# Mutating a nanobody against ribosomal protein bL21

The target is the bacterial large ribosomal subunit protein bL21.

Target sequence: MIAVIKTGGKQYPVQEKQRIEVEKLEGEIGACLEFPEVLLVAQEDGSSVQIGKPYVAGAMVCATILEQGKGDKIHVIKFHNKTRYRRKIGHRQLFTKLEITKIMA

Starting nanobody, numbered sequentially along the chain: QVQLQESGGGLVQAGGSLRLSCTTSGFTSGNYYYSWFRQAPGEEREFVGEISWRSGETRYADSVKGRFTISRDNAKNTFYLQMNSLKTEDTAVYYCARRQPYDEENGFYRYEPWGQGTQVTVSS

All structures and binding outcomes here are computed from models of the complex, not measured.

## F108→Q

The binder's F108, in the CDR3 loop, rests against target residues L25, L33 and F35. F108→Q is worth a look, because it is predicted to impair binding severely.

The variant has no reliable modeled position on the target. A polar amide is probably a poor partner for this hydrophobic patch. The starting design remains the incumbent, the best so far.

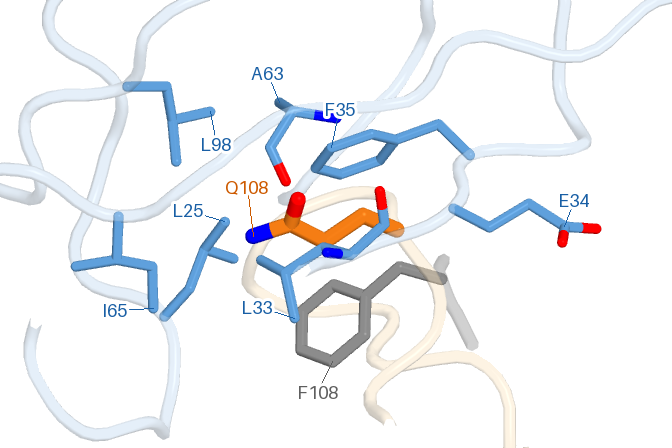
F108→Q overlaid on the earlier pose near target L25, L33 and F35, with the old side chain gray, the new one orange and target residues blue. These views use one predicted model apiece and draw its polar contacts as dashes; the text goes by what most predictions agree on, which may be fewer bonds.

## N106→P

In the same loop, N106 touches target L25 and hydrogen-bonds through its backbone to target T7. When binding is assessed, the N106→P variant is predicted to hold far less strongly than the incumbent.

No convincing complex emerges. Proline restricts the backbone and lacks an amide hydrogen, so it may distort the loop. N106 stays.

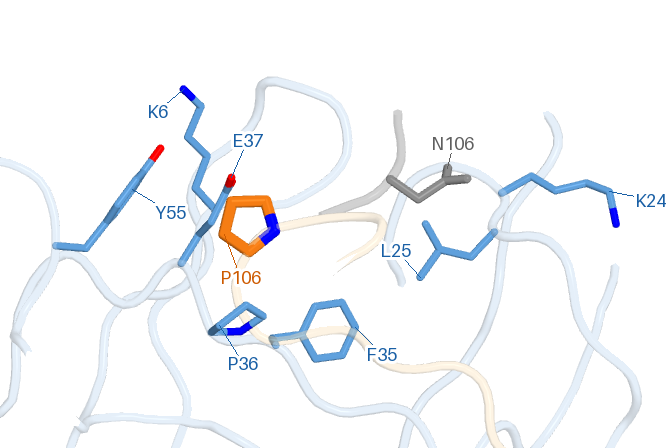
N106→P laid onto the earlier pose, with target residues including K6, K24 and L25.

## Y102→L + Y109→F

The binder's Y102 lies against target P36 and E37 and hydrogen-bonds to E37. Its CDR3 partner Y109 covers target E34 and P36 and pairs backbone to backbone with E34. Summary for Y102→L + Y109→F: a predicted setback.

The new contacts are uncertain. Leucine cannot reproduce the side-chain bond to E37, which may matter, but the two mutations cannot be judged separately. Both are dropped.

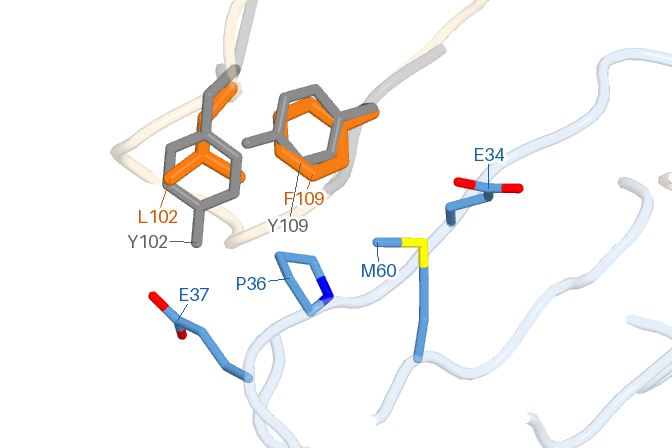
Y102→L + Y109→F beside target E34, P36, E37 and M60.

## F108→I

This mutation replaces the binder's aromatic ring over target L25, L33 and F35 with a smaller, branched hydrocarbon. The F108→I variant is predicted to bind the target better.

Isoleucine keeps L33 and F35 while letting go of L25. Unlike glutamine, it preserves the hydrophobic character that the patch seems to need, though the contacts alone don't explain its edge over phenylalanine here. This variant becomes the incumbent.

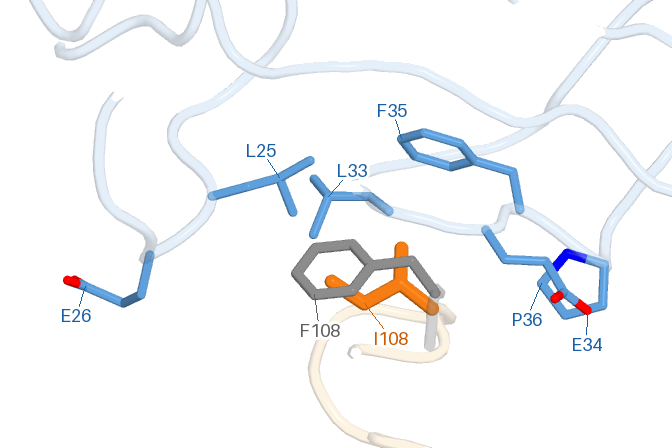
F108→I with target residues including L25, L33 and F35.

## Q100→E

The binder's Q100 belongs to CDR3 but makes no lasting contact with the target. Q100→E is informative because it adds a negative charge without moving predicted binding.

Glutamate makes no lasting contact either, which probably explains the indifference. The incumbent keeps Q100.

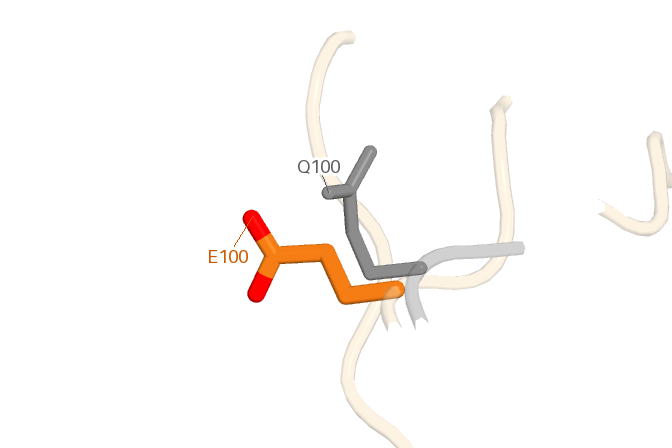
Q100→E, with no target residue near enough to draw.

## R99→Y

The binder's R99, in CDR3, forms a salt bridge with target E34. Judged on predicted binding, the R99→Y variant is far weaker than the incumbent.

It cannot be placed on the target with confidence. Tyrosine offers bulk and a hydroxyl but no positive charge, so the missing salt bridge is the likely cause. R99 is retained.

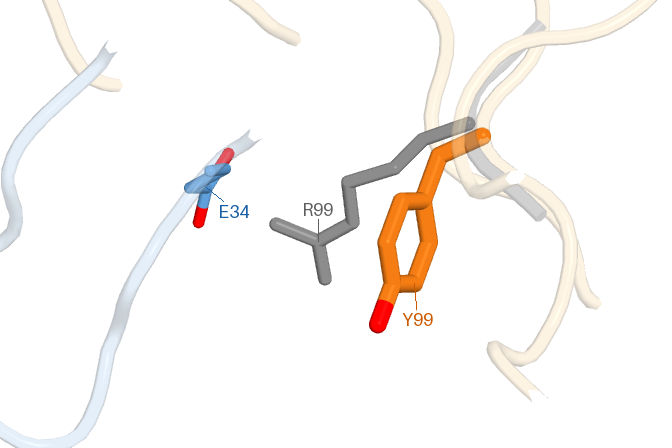
R99→Y superimposed on the earlier pose beside target E34.

## R110→G

In the incumbent, CDR3 residue R110 lies along target E26 and hydrogen-bonds to its backbone. Summary for R110→G: a large predicted setback.

The model finds no dependable binding arrangement. Removing the side chain presumably releases the hold on E26, and glycine may also loosen the loop. The mutation is discarded.

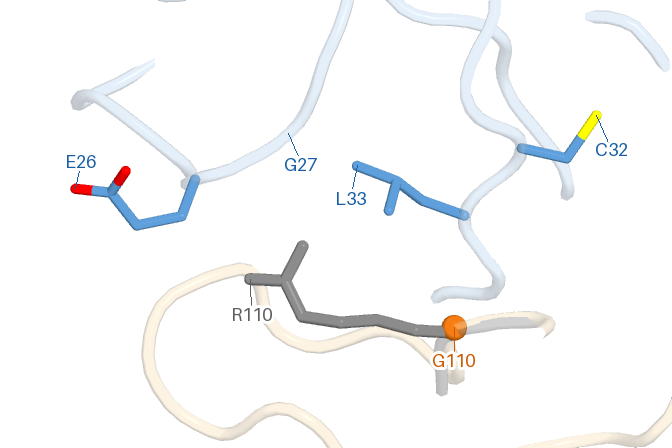
R110→G on the earlier pose, with target E26, G27, C32 and L33.

## I108→Y

The binder's I108 sits on target L33 and F35, and tyrosine puts a hydroxyl-bearing ring in its place. The I108→Y variant is expected to bind the target worse.

Locally, it looks attractive: tyrosine keeps those contacts, reaches L25 and hydrogen-bonds to the E26 backbone. Binder E44 also gains contact with target T101. However, binder E46 loses its salt bridge to target K102, and binder F47 and R59 part from target C62 and M60, respectively. Accommodating the larger side chain may shift the whole nanobody at a net cost. I108 stays.

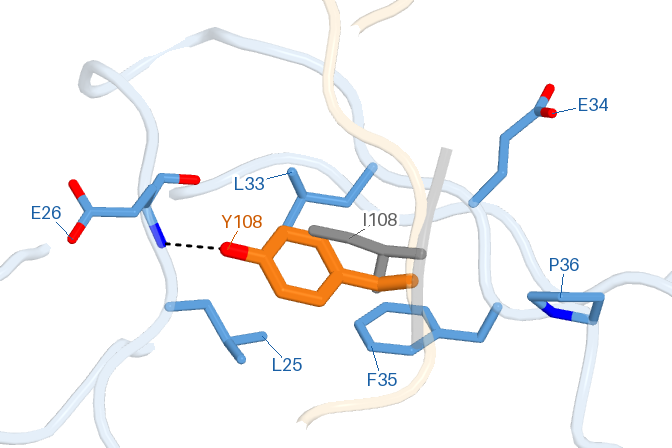
I108→Y among target residues including L25, E26, L33 and F35.

## R99→N

Here the binder arginine that pairs with target E34 becomes a short, neutral amide. R99→N deserves attention because it sharply impairs predicted binding.

Again there is no trustworthy pose. With both a large and a small neutral replacement faring badly, arginine's charge and reach look like the important properties. The incumbent is unchanged.

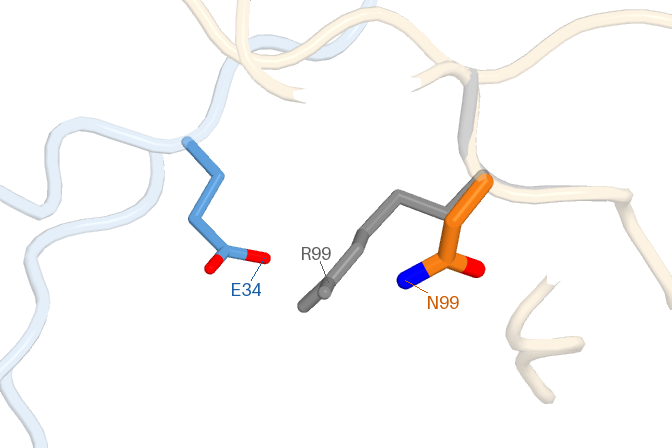
R99→N overlaid on the earlier pose next to target E34.

## I108→F + R110→Y

This pair alters binder I108, which touches target L33 and F35, and binder R110, which grips target E26. In the binding prediction, the I108→F + R110→Y variant falls far below the incumbent.

Its placement is unresolved. Losing arginine's bond to the E26 backbone is a plausible cause, but this variant alone cannot divide the blame. Neither mutation is kept.

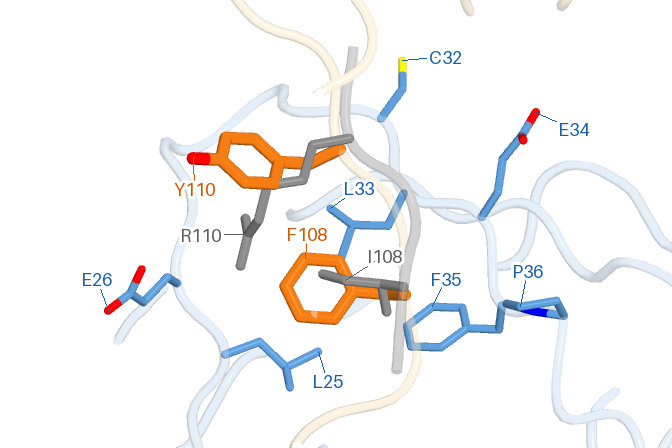
I108→F + R110→Y with target residues including L25, E26, L33 and F35.

## R110→W

Tryptophan replaces the binder arginine that reaches the backbone of target E26. Summary for R110→W: a major setback in predicted binding.

No clear complex is available to inspect. Since glycine also fares badly, size alone seems an unlikely explanation. A rigid ring probably cannot position a hydrogen-bond donor as flexible arginine does. R110 remains.

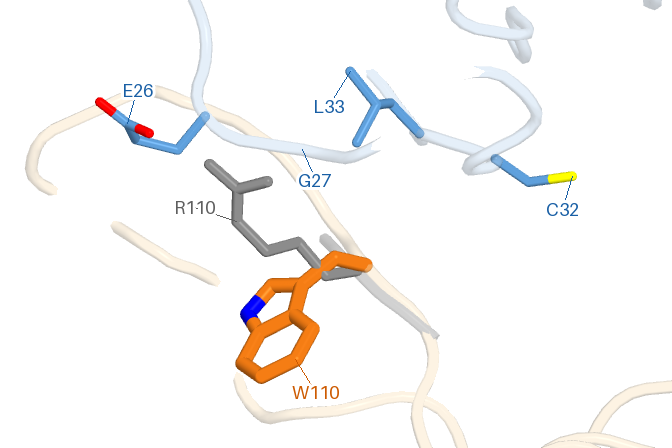
R110→W laid onto the earlier pose near target E26, G27, C32 and L33.

## Y109→N

The binder's Y109 lays its ring over target E34 and P36 while its backbone bonds to that of E34. The Y109→N variant is predicted to bind the target far worse.

Asparagine preserves the backbone pairing and even adds a hydrogen bond to E34. But the packing disappears, as does the salt bridge from binder E46 to target K102. An extra polar contact apparently cannot replace the surface that a ring covers. Y109 stays.

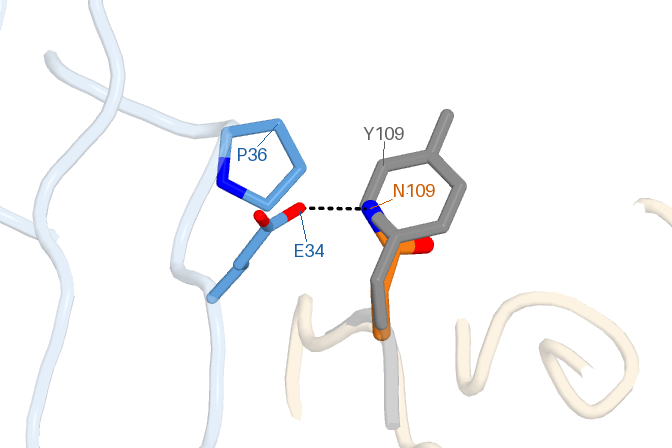
Y109→N beside target E34 and P36.

## G107→E

The binder's G107, in CDR3, only grazes the target stretch from E34 to E37. G107→E merits a look, because the model predicts much poorer binding.

The variant has no well-defined pose. Glutamate may crowd a tight space, repel the target's nearby acids or disfavor a turn that glycine allows. The incumbent keeps G107.

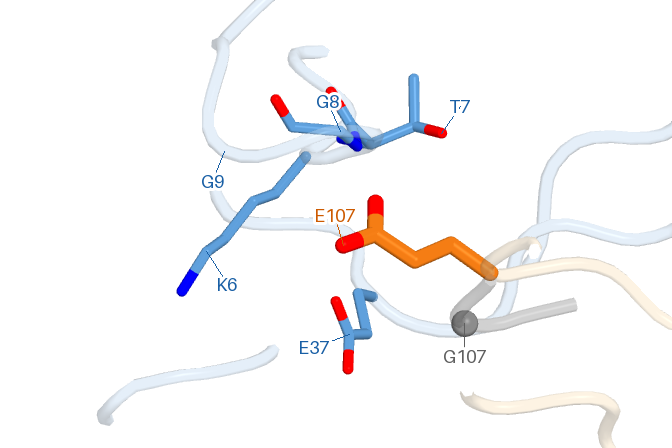
G107→E on the earlier pose, with target K6, T7, G8, G9 and E37.

## N106→Q

In the incumbent, N106 simply leans on target L25. Glutamine has the same amide on a chain one carbon longer. Assessed for binding, the N106→Q variant is predicted to be stronger than the incumbent.

Q106 touches target L25 and E26, hydrogen-bonds to the E26 backbone and uses its own backbone to bond with T7. Binder R110 gives up its packing against E26 but keeps its hydrogen bond. The added reach probably lets the amide find a partner, and Q106 joins I108 in the new incumbent.

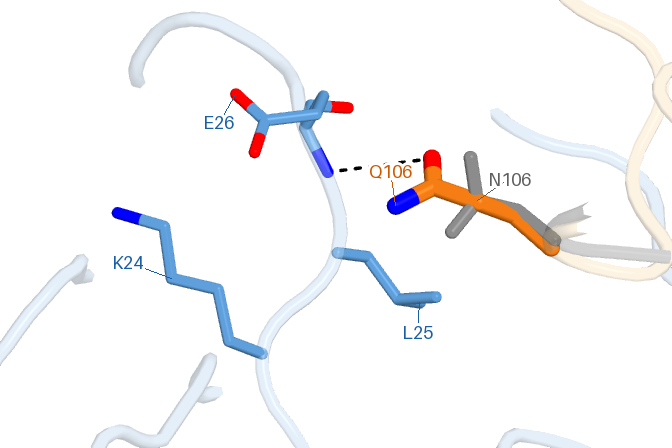
N106→Q with target K24, L25 and E26.

## R59→I

The binder's R59, in CDR2, now forms a salt bridge with target E34 and rests on M60 and M104. Summary for R59→I: a severe setback in the prediction.

The modeled complex is too uncertain to read. Isoleucine could suit methionines in principle, but it lacks arginine's length and polar tip, and either loss may matter. R59 is kept.

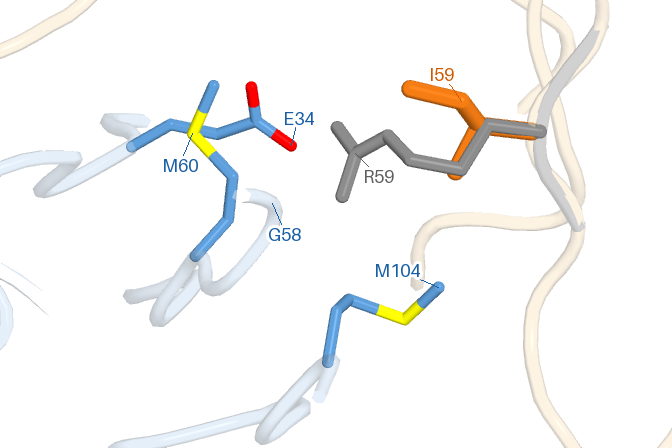
R59→I superimposed on the earlier pose near target E34, G58, M60 and M104.

## R110→Y

Binder R110, still hydrogen-bonded to the backbone of target E26, now becomes tyrosine with no accompanying mutation. The R110→Y variant is computed to bind much worse.

As with glycine and tryptophan, no reliable pose results. Tyrosine at 110 is thus damaging by itself, which supports a specific role for arginine's hydrogen bond or charge. The incumbent stands.

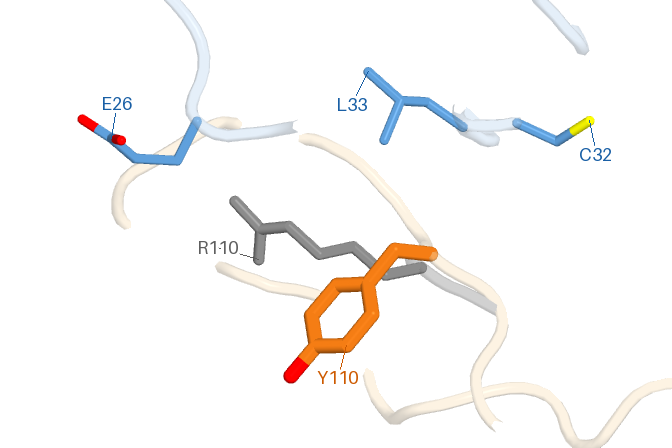
R110→Y overlaid on the earlier pose with target E26, C32 and L33.

## N31→D + P101→E

Neither the binder's N31, in CDR1, nor its P101, in CDR3, touches the target consistently. N31→D + P101→E is worth noting, because it improves predicted binding.

The new acidic residues make no consistent contact either, so the contacts don't explain the gain. Loop shape or longer-range electrostatics could be involved, and neither mutation can be credited alone. Both are carried forward.

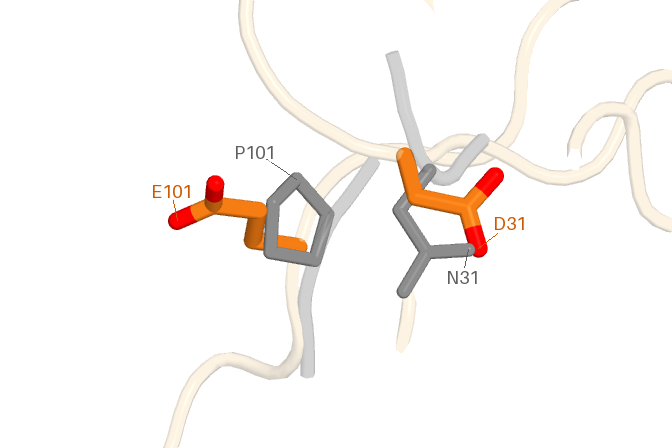
N31→D + P101→E, with no target residue close enough to show.

## E50→R

The binder's E50, in CDR2, sits close to target E34, another negative charge. On predicted binding, the E50→R variant comes out stronger than the incumbent.

R50 forms a salt bridge with E34, and the surroundings adjust. Binder R59 surrenders its own bridge to E34 and its contact with target M60, while binder Y111 stops packing against E34. Binder Q106 gains a hydrogen bond to the target's K24 backbone, and binder R110 meets target L33. Turning repulsion into attraction is the likeliest source of the gain. R50 enters the incumbent.

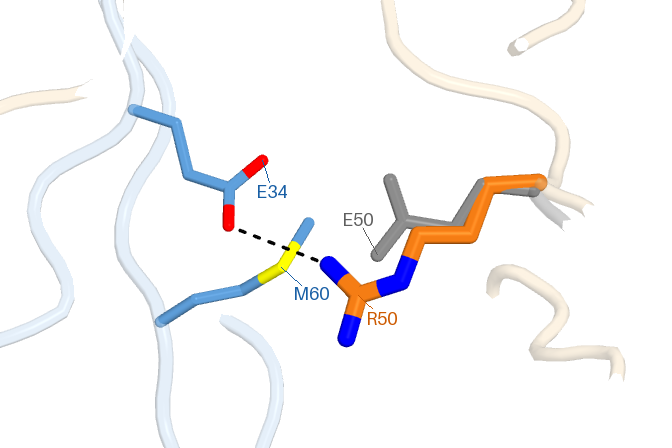
E50→R beside target E34 and M60.

## I108→F

Binder I108, on target L33 and F35, reverts to the starting phenylalanine. Summary for I108→F: a neutral change in predicted binding.

The ring adds contact with target L25, and binder Y111 gains a backbone pairing with target C32. In exchange, binder Q106 loses its K24 bond and L25 contact, and binder R110 no longer packs against target E26. These shifts may cancel, suggesting that isoleucine's earlier advantage depends on the surrounding sequence. The incumbent keeps I108.

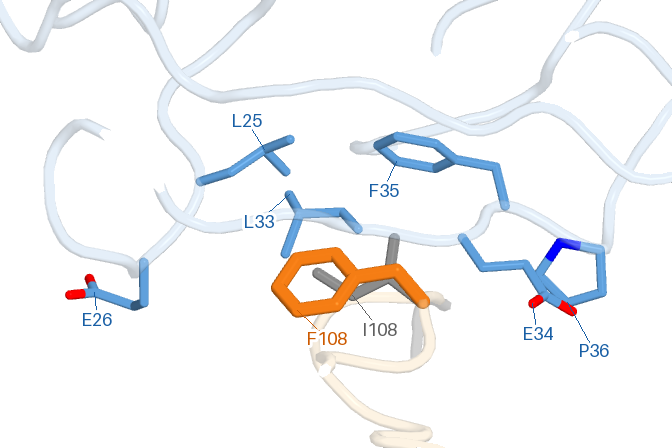
I108→F with target residues including L25, E26, L33 and F35.

## The final design: N31→D + E50→R + P101→E + N106→Q + F108→I

The best design overall carries these five mutations. It is predicted to bind far better than the starting nanobody, and its interface is modeled with confidence.

Final sequence: QVQLQESGGGLVQAGGSLRLSCTTSGFTSGDYYYSWFRQAPGEEREFVGRISWRSGETRYADSVKGRFTISRDNAKNTFYLQMNSLKTEDTAVYYCARRQEYDEEQGIYRYEPWGQGTQVTVSS

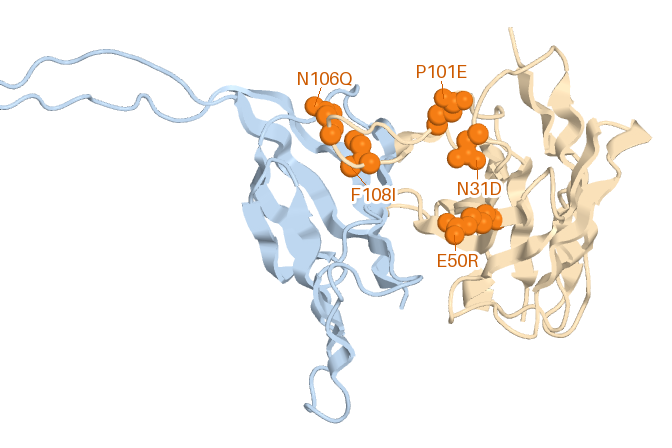
The whole final complex, with the target pale blue, the binder pale orange and side chains that differ from the start as orange spheres.

## What this target wants from a binder

The predictions favor a CDR3 that lies along the target's C32–F35 strand and the neighboring loops. Binder position 108 needs a hydrophobic side chain for target L33 and F35, with isoleucine and phenylalanine comparable in the final setting. At binder 109, tyrosine's ring is preferred over a small amide for covering target E34 and P36. Glutamine at 106 and arginine at 110 supply the reach to bond with the backbone of the target's K24–E26 loop, while binder Y102 meets target P36 and E37.

Around target E34, the models favor positive charge from binder R50 and R99. Arginine is also preferred over isoleucine at binder 59, where it ends up contacting target G58 and M104. The framework adds contacts that no variant tests directly: binder F37, R45 and W114 surround target C32, binder F47 covers target M60, C62 and M104, and binder E43 and E46 pair with target K17 and K102.

On the binder, the predictions argue against acids at 50 or 107, proline at 106, glutamine or tyrosine at 108, and neutral replacements for the arginines at 59, 99 and 110. They also disfavor gaining a local hydrogen bond at the expense of packing and a salt bridge elsewhere in the interface.